# Shaping a Minibinder Against a YfiR Family Protein

The target is a YfiR family protein from a Pseudomonadota bacterium, possibly a single domain of it. Its binding site is mostly helical, with strand and loop residues contributing, and mixes hydrophobic patches with several lysines and arginines.

Target sequence: MEPKLKAAFIYNFAKFVEWTPIDSNNNSSQPFVIGILGTDPIVKELMAIEGKPIKGRNLILKPLSNIKEINDCKVVFISASEKNNLIHILNAVKNKEILTISDMNDFVENGGIIGFVRVENKIRFDINLKTAEDSHLKIRSDLLTLARKIKN

Starting 74-residue minibinder: MIEEFKEILKKRKKSFKRAIDILAMRFFMQVPEDEFEKYKVYFTEEEFKLIYKVLKEFVENGLVFELIDAIDEV

Predicted starting complex, target first:
Amino acid sequence: MEPKLKAAFIYNFAKFVEWTPIDSNNNSSQPFVIGILGTDPIVKELMAIEGKPIKGRNLILKPLSNIKEINDCKVVFISASEKNNLIHILNAVKNKEILTISDMNDFVENGGIIGFVRVENKIRFDINLKTAEDSHLKIRSDLLTLARKIKN
Amino acid sequence: MIEEFKEILKKRKKSFKRAIDILAMRFFMQVPEDEFEKYKVYFTEEEFKLIYKVLKEFVENGLVFELIDAIDEV
């Protein structure tokens, strides 16, 4: 259940985040790419939402074998298995229009944008609004009101 | 009940669907029922009762992606 809910959260987060204004219907041939760095139970659940419509595009899940592939992505999920590489990953996405998401401890504190946290065995999330703004991403206020914590 | 839910969504603005997505995420977060009271202002009493029931039943039965499909379908 928890990996399924996290995948559903990620899909919904994308509805409330705005990337730089883009093509309308003519750009629907370009995929909405969610990149995955590392190994995580969420990957199986994200595969179940592949092909769903989002932002006028079809969602594609892309397991990433190297950091350069992040440039194809609108969203990058960073597994806790990548903890020792986090600094390099965050440097590679810096100031790019890429929404970073993880359930790694202290993800938002370390410069990630959306971090899942567990509170009393329930799913919550924190948002780093400063990093989102530095990445030229706009997060709708509707989503901000759901966050447990907003780091400015 | 799901078809009636979809009919309500078809008659409303895109912003209504965003409100439904927010409510769904609150069910994902397992928030107490009393935290839904502030959203009643966006719906008629009949709409809210149906929407709340659909969201609760789908999420609690693990039909999360089916719920997402139903919202997006319209």

The binder meets this site mainly through two helices. Helix 2 lies across target Phe9, Phe13, Phe16 and Leu146, while helix 5 covers target Lys4, Ala8 and Tyr11 and reaches Ala48 and Ile49.

All structures and outcomes here are computed predictions, not measurements. Each step mutates the best design so far, called the parent, and is compared with it. Mutations carry forward only where stated.

## The two contact helices

Step 1 applies Q30L/V64G/F65L. Binder Gln30 rests against target Lys122, and binder Val64 against target Lys4 and Ala8. Binder Phe65 nestles among target Lys4, Ala7, Ala8, Glu45, Ala48 and Ile49. Predicted binding is far worse than the parent's. Binder Leu30 keeps its contact, but Gly64 only grazes the target, and Leu65 misses target Ala7, Glu45 and Ala48. Lost packing along helix 5 is the likely cause.

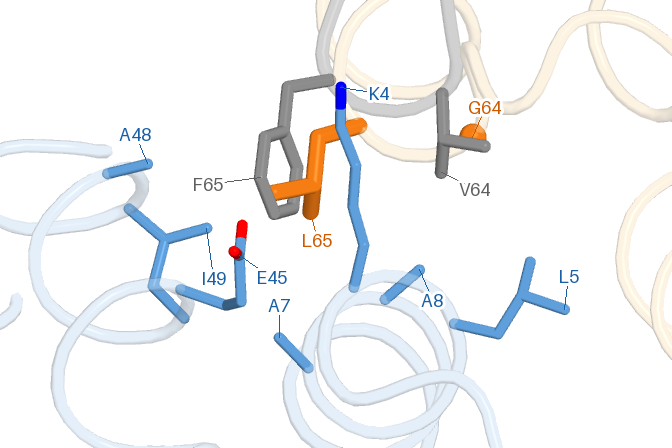
F65L and V64G near target Lys4, Ala8 and Ile49, with old side chains gray, new ones orange and target residues blue. These views use one predicted model apiece and draw its polar contacts as dashes; a bond that most other predictions lack is treated as absent in the text.

Step 2 applies D21Y/Q30L/F65N. It revisits binder Gln30 and Phe65 and replaces Asp21, which touches target Phe16 and forms a salt bridge with target Lys15. In the model, the set appears to compromise binding severely. No reliable bound arrangement emerges, so contacts cannot explain the result, although a small polar asparagine seems a poor substitute for a well-packed ring.

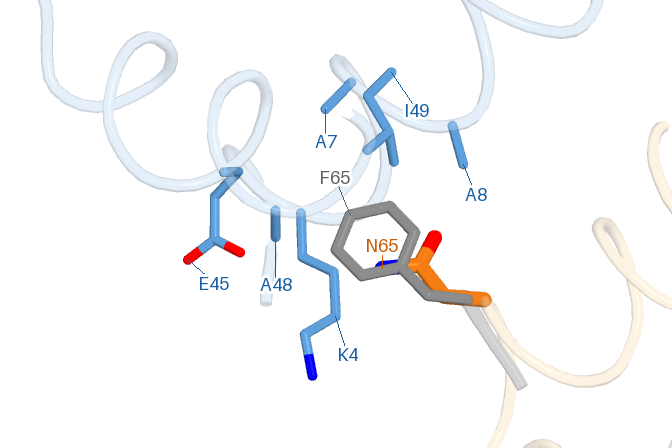
F65N, overlaid on the parent's pose, among target Ala7, Ala8, Ala48 and Ile49.

Step 3 applies D21T/I22M. Next to the salt-bridging Asp21, binder Ile22 contacts target Phe16, Asp142 and Leu146. With these mutations, engagement with the target is expected to be impaired. Binder Thr21 touches target Asn12 and Phe16 but makes no salt bridge. Binder Met22 keeps the same partners, while Met25 loses target Phe13 and Leu143. Packing along helix 2 may be disturbed, by either mutation or both.

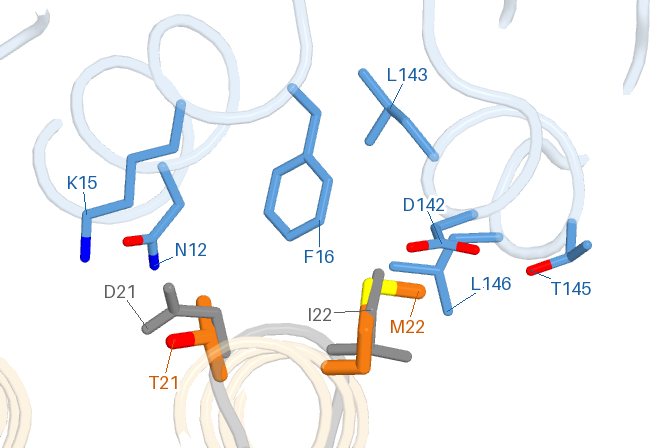
I22M and D21T beside target Asn12, Lys15, Phe16 and Leu146.

Step 4 applies I22V/V64T, changing the binder isoleucine beside target Phe16 and the valine beside target Ala8. Modelled binding moves downward relative to the parent. Binder Val22 no longer reaches target Asp142, binder Thr64 makes only glancing contacts, and its neighbor Phe65 loses target Glu45 and Ala48. Both mutations remove nonpolar surface, which plausibly loosens the fit.

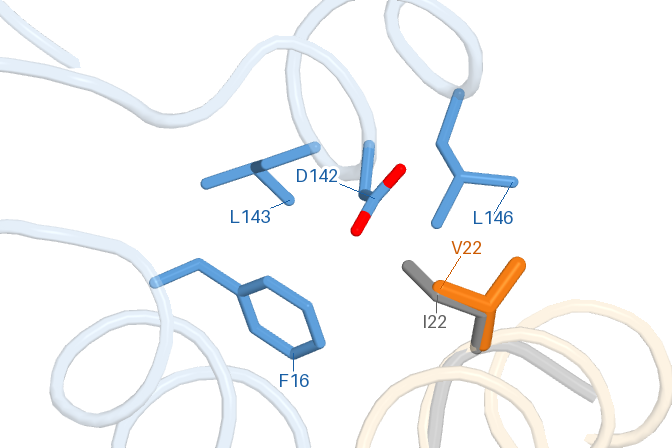
I22V beside target Phe16, Asp142, Leu143 and Leu146.

## The charged rim and the hydrophobic center

Step 5 applies R18L/F28M/D72A. Binder Arg18 lies against target Phe16 and the like-charged Arg140. Binder Phe28 covers target Leu5, Ala8 and Phe9. Binder Asp72 hydrogen-bonds to target Tyr11 and forms a salt bridge with target Lys15. The variant shows a predicted gain in affinity and becomes the parent.

Binder Leu18 and Met28 keep their predecessors' partners, and Val64 gains target Leu5. Binder Ala72 gives up both polar interactions and just brushes target Pro53. Relief of the repulsion between arginines may outweigh that loss, and a flexible methionine may settle more easily than a ring, but no single mutation can be credited.

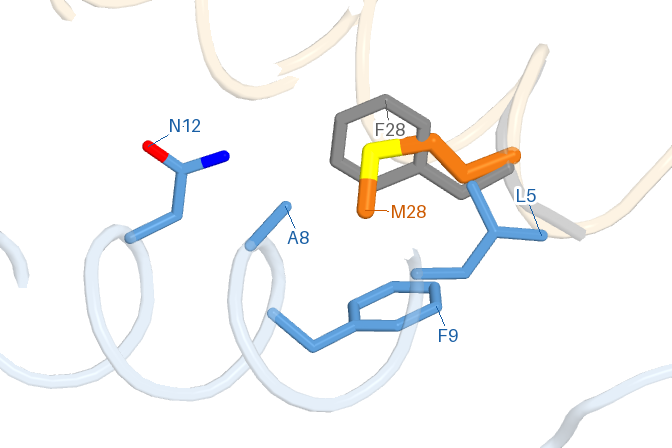
F28M beside target Leu5, Ala8, Phe9 and Asn12.

Step 6 applies M25E/M29I/F65W. Binder Met25 sits among target Phe9, Asn12, Phe13, Phe16 and Leu146. Binder Met29 touches target Phe9 and Arg124, making a backbone hydrogen bond to the latter, and binder Phe65 fills the pocket by target Ala48. Computed binding is far worse than the parent's, and the model cannot place the binder with confidence. Burying a glutamate among aromatic rings is a likely cost.

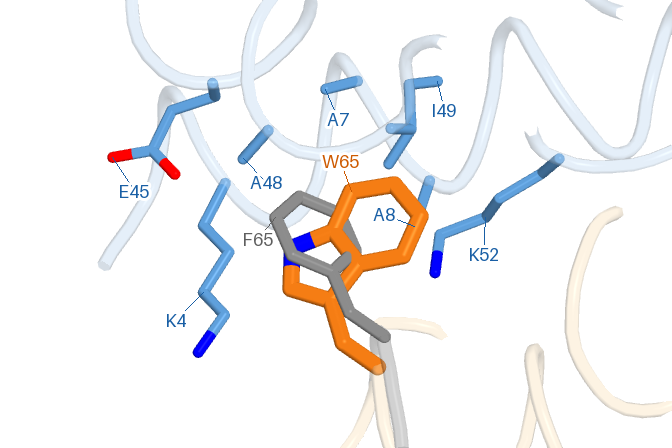
F65W, overlaid on the parent's pose, near target Ala8, Ala48, Ile49 and Lys52.

Step 7 applies D21E/V64L/F65L. Binder Asp21 pairs with target Lys15, while binder Val64 and Phe65 share target Lys4 and Ala8. In the prediction, these mutations appear to weaken binding greatly. Binder Glu21 and Leu64 retain the earlier contacts, but Leu65 only skims target Ala48, Ile49 and Lys52. An underfilled pocket is the simplest explanation.

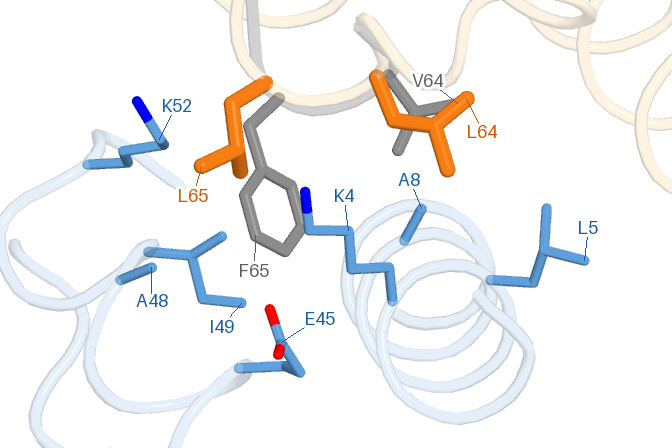
F65L and V64L near target Lys4, Leu5, Ala8, Ala48 and Ile49.

Step 8 applies M25L/I68K/A72G. Binder Met25 occupies the target's phenylalanine cluster, binder Ile68 contacts target Ala8, Tyr11 and Lys52, and binder Ala72 grazes target Pro53. Engagement is expected to be strongly impaired. Binder Leu25 misses target Phe13, and binder Gly72 makes no lasting contact. Binder Lys68 hydrogen-bonds to target Asn12 but sits near target Lys15, probably trading hydrophobic packing for charge repulsion.

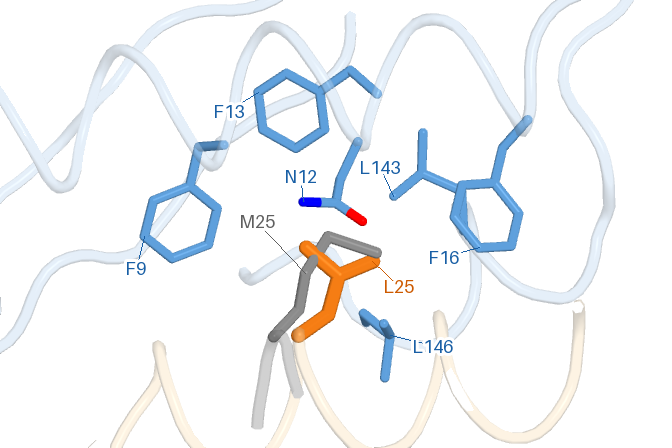
M25L among target Phe9, Phe13, Phe16 and Leu146.

Step 9 applies D21T/F65L, replacing the binder's salt bridge partner for target Lys15 and its pocket-filling ring. Predicted binding moves downward from the parent. Binder Thr21 hydrogen-bonds to target Lys15 and touches Asn12 and Phe16 beside it, whereas binder Leu65 holds only target Lys4 and Ala8. Leucine again seems too small to span the pocket.

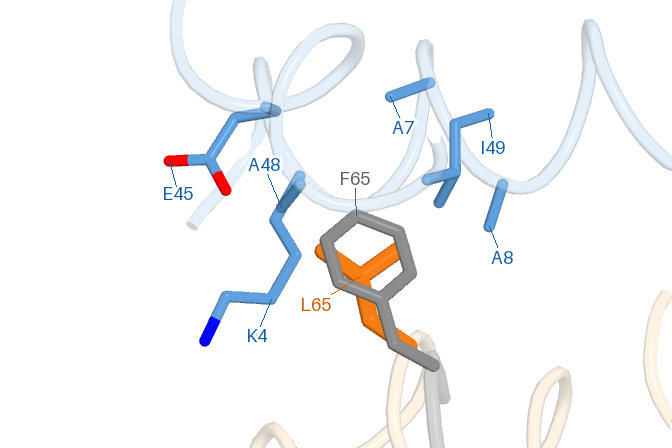
F65L among target Lys4, Ala8, Glu45, Ala48 and Ile49.

## Around the target's phenylalanine cluster

Step 10 applies L18Y/M25E/G62W. Binder Leu18 touches target Phe16 and Arg140, binder Met25 sits in the cluster, and binder Gly62 makes a backbone hydrogen bond to target Lys4. The variant shows a large loss in computed affinity, with no dependable binding geometry. It shares M25E with step 6, which again casts suspicion on a buried charge.

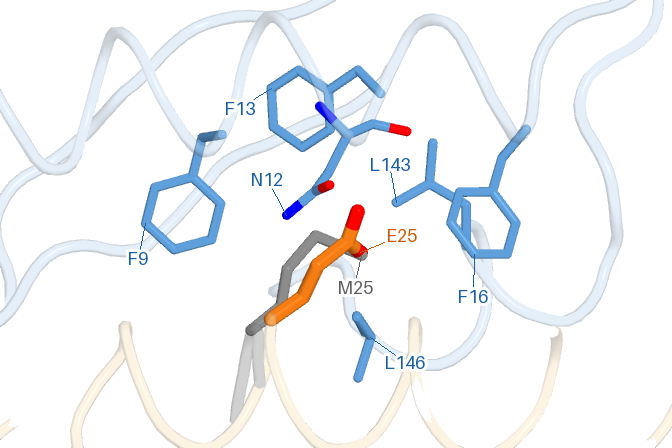
M25E, overlaid on the parent's pose, among target Phe9, Phe13, Phe16 and Leu146.

Step 11 applies L18Y/M29D/V64L. The outgoing binder residues lie against target Arg140, Phe9 and Ala8, respectively, among others. Predicted binding is much poorer than the parent's. The complex is too uncertain for contacts to be read, but a short, charged aspartate would probably cover target Phe9 poorly, even with target Arg124 nearby.

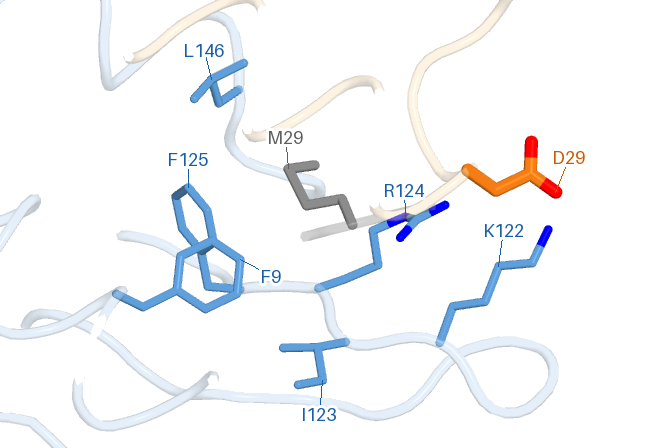
M29D, overlaid on the parent's pose, near target Phe9, Arg124 and Phe125.

Step 12 applies M25F/G62W/I68L. These binder positions serve the phenylalanine cluster, the hydrogen bond to target Lys4, and the patch of target Ala8, Tyr11 and Lys52. In the model, the set appears to compromise binding badly. The contacts do not explain why: binder Phe25 adds target Leu143, binder Trp62 keeps the hydrogen bond and adds target Met1, and only contacts with target Lys52 and Leu5 are lost. More contact need not mean a better fit.

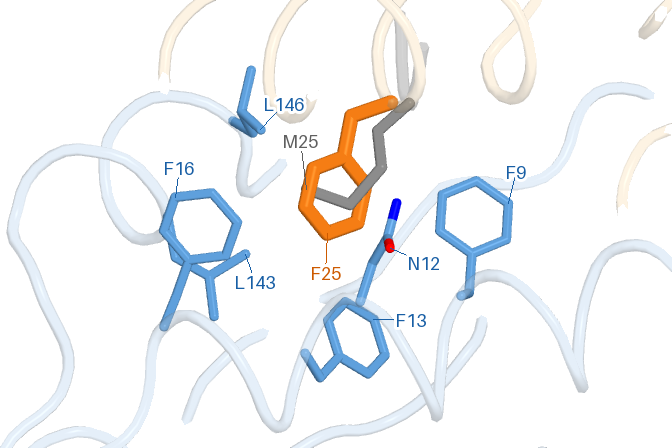
M25F among target Phe9, Phe13, Phe16, Leu143 and Leu146.

Step 13 applies A19V/D21T. Binder Ala19 has no consistent contact with the target, while Asp21 lies against target Phe16 and pairs with target Lys15. Engagement is expected to be enhanced, and the variant becomes the parent.

Binder Thr21 touches both of those residues, adds target Asn12 and replaces the salt bridge with a hydrogen bond. Binder Val19 stays off the interface, so any effect is probably indirect. Threonine's mix of methyl and hydroxyl groups may suit this partly polar edge. If so, the losses in steps 3 and 9 reflect the accompanying mutations, though D21T is never tested alone.

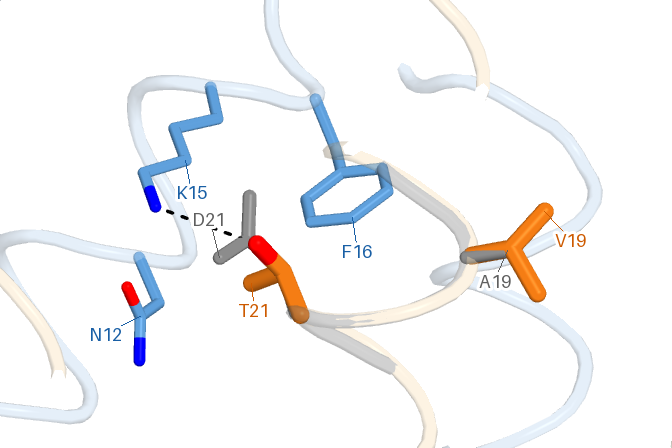
D21T and A19V, shown with target Asn12, Lys15 and Phe16.

Step 14 applies M25S/E66Q/I68F. Binder Met25 fills the cluster, binder Glu66 brushes target Lys4, and binder Ile68 rests on target Ala8 and Tyr11. The variant shows a large predicted loss in affinity, and its position on the target is unresolved. Serine is probably too short and polar for the cluster, though the other mutations may contribute.

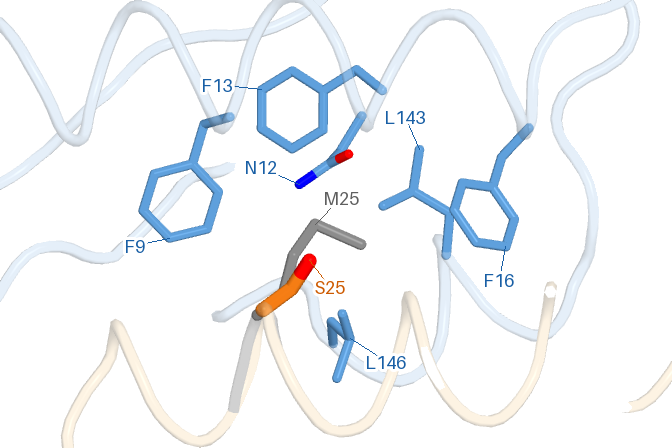
M25S, overlaid on the parent's pose, among target Phe9, Phe13, Phe16 and Leu146.

## Along the target's first helix

Step 15 applies M28I/E66P. Binder Met28 covers target Leu5, Ala8 and Phe9, and binder Glu66 lightly touches target Lys4. Modelled binding moves sharply downward. Binder Ile28 loses target Ala8, binder Pro66 makes no persistent contact, and binder Met25 loses target Phe16. A branched side chain may fit position 28 poorly, and proline, lacking an amide hydrogen, may disturb helix 5.

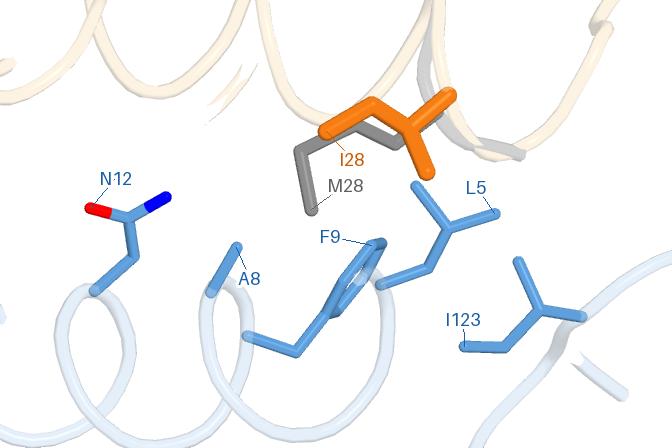
M28I beside target Leu5, Ala8, Phe9 and Ile123.

Step 16 applies I22E/M28L/F65R, replacing binder side chains that lie against target Asp142, Ala8 and Ile49, respectively, among others. Computed binding is far worse than the parent's. Binder Glu22 loses target Phe16 and brings a negative charge close to target Asp142. Binder Leu28 misses target Ala8, binder Arg65 keeps only target Ala48, and the backbone hydrogen bond to target Lys4 disappears. Repulsion and lost packing probably act together.

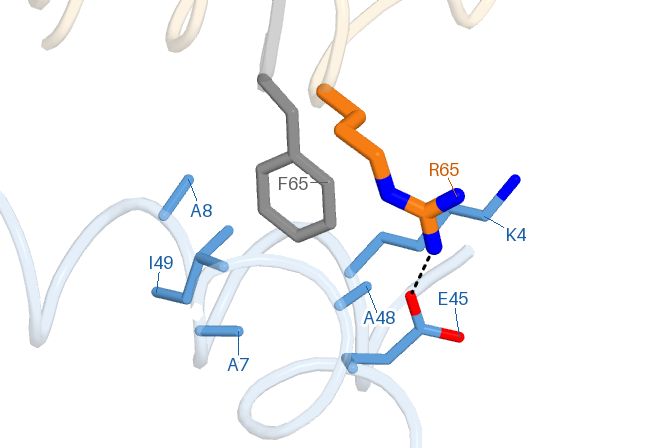
F65R among target Lys4, Ala8, Glu45, Ala48 and Ile49.

Step 17 applies F16E/I22A/F65L. The binder's own Phe16 makes no regular contact with the target, its Ile22 touches target Phe16, Asp142 and Leu146, and its Phe65 fills the pocket. In the prediction, the set appears to reduce binding. Binder Glu16 remains off the interface, Ala22 scarcely reaches the target, and Leu65 misses target Ala7, Glu45 and Ala48. The smaller side chains likely leave gaps that new contacts with target Phe125 do not offset.

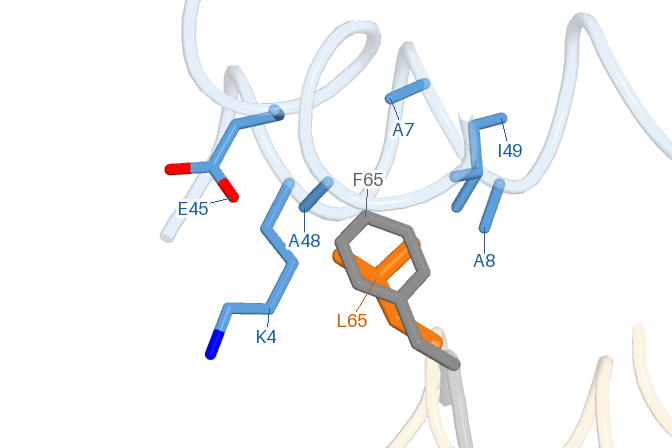
F65L beside target Lys4, Ala7, Ala8, Ala48 and Ile49.

## The interface as a whole

The best design comes from step 13 and carries R18L/A19V/D21T/F28M/D72A. It is predicted to bind better than the starting design, and its interface is modelled with confidence.

Final sequence: MIEEFKEILKKRKKSFKLVITILAMRFMMQVPEDEFEKYKVYFTEEEFKLIYKVLKEFVENGLVFELIDAIAEV

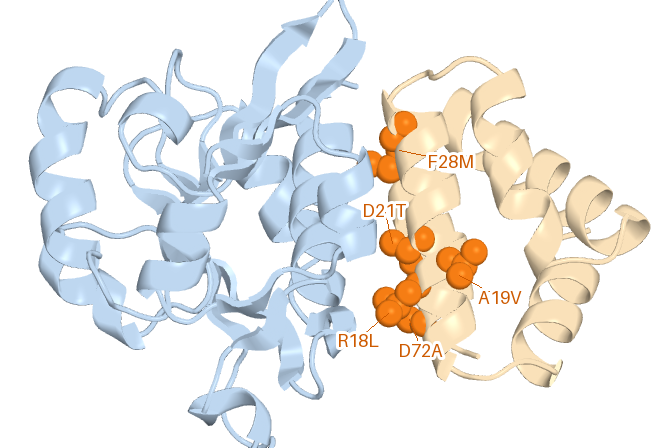
The final complex, with the target pale blue, the binder pale orange and side chains that differ from the start as orange spheres.

The predictions favor a hydrophobic binder face built on Met25, in the target's phenylalanine cluster, and Phe65, spanning the pocket between target Ala8 and Ile49. Binder Ile22, Met28, Met29, Val64 and Ile68 supply the surrounding nonpolar packing. At the rim, the favored binder has an uncharged Leu18 beside target Arg140 and a small, hydrogen-bonding Thr21 beside target Lys15. It keeps the backbone hydrogen bonds of Met29 and Gly62 and the salt bridge from Asp69 to target Lys52, but can do without Asp72.

Because the mutations come in groups, each preference is an inference. Taken together, the predictions argue against charged or polar side chains in the hydrophobic center, like charges beside target Lys15, Arg140 or Asp142, smaller residues at binder positions 22, 64 and 65, and proline in helix 5. Shape appears to matter as well as hydrophobicity, since every variant that replaces binder Met25 or Phe65 is predicted to bind less well, even when the replacement is nonpolar.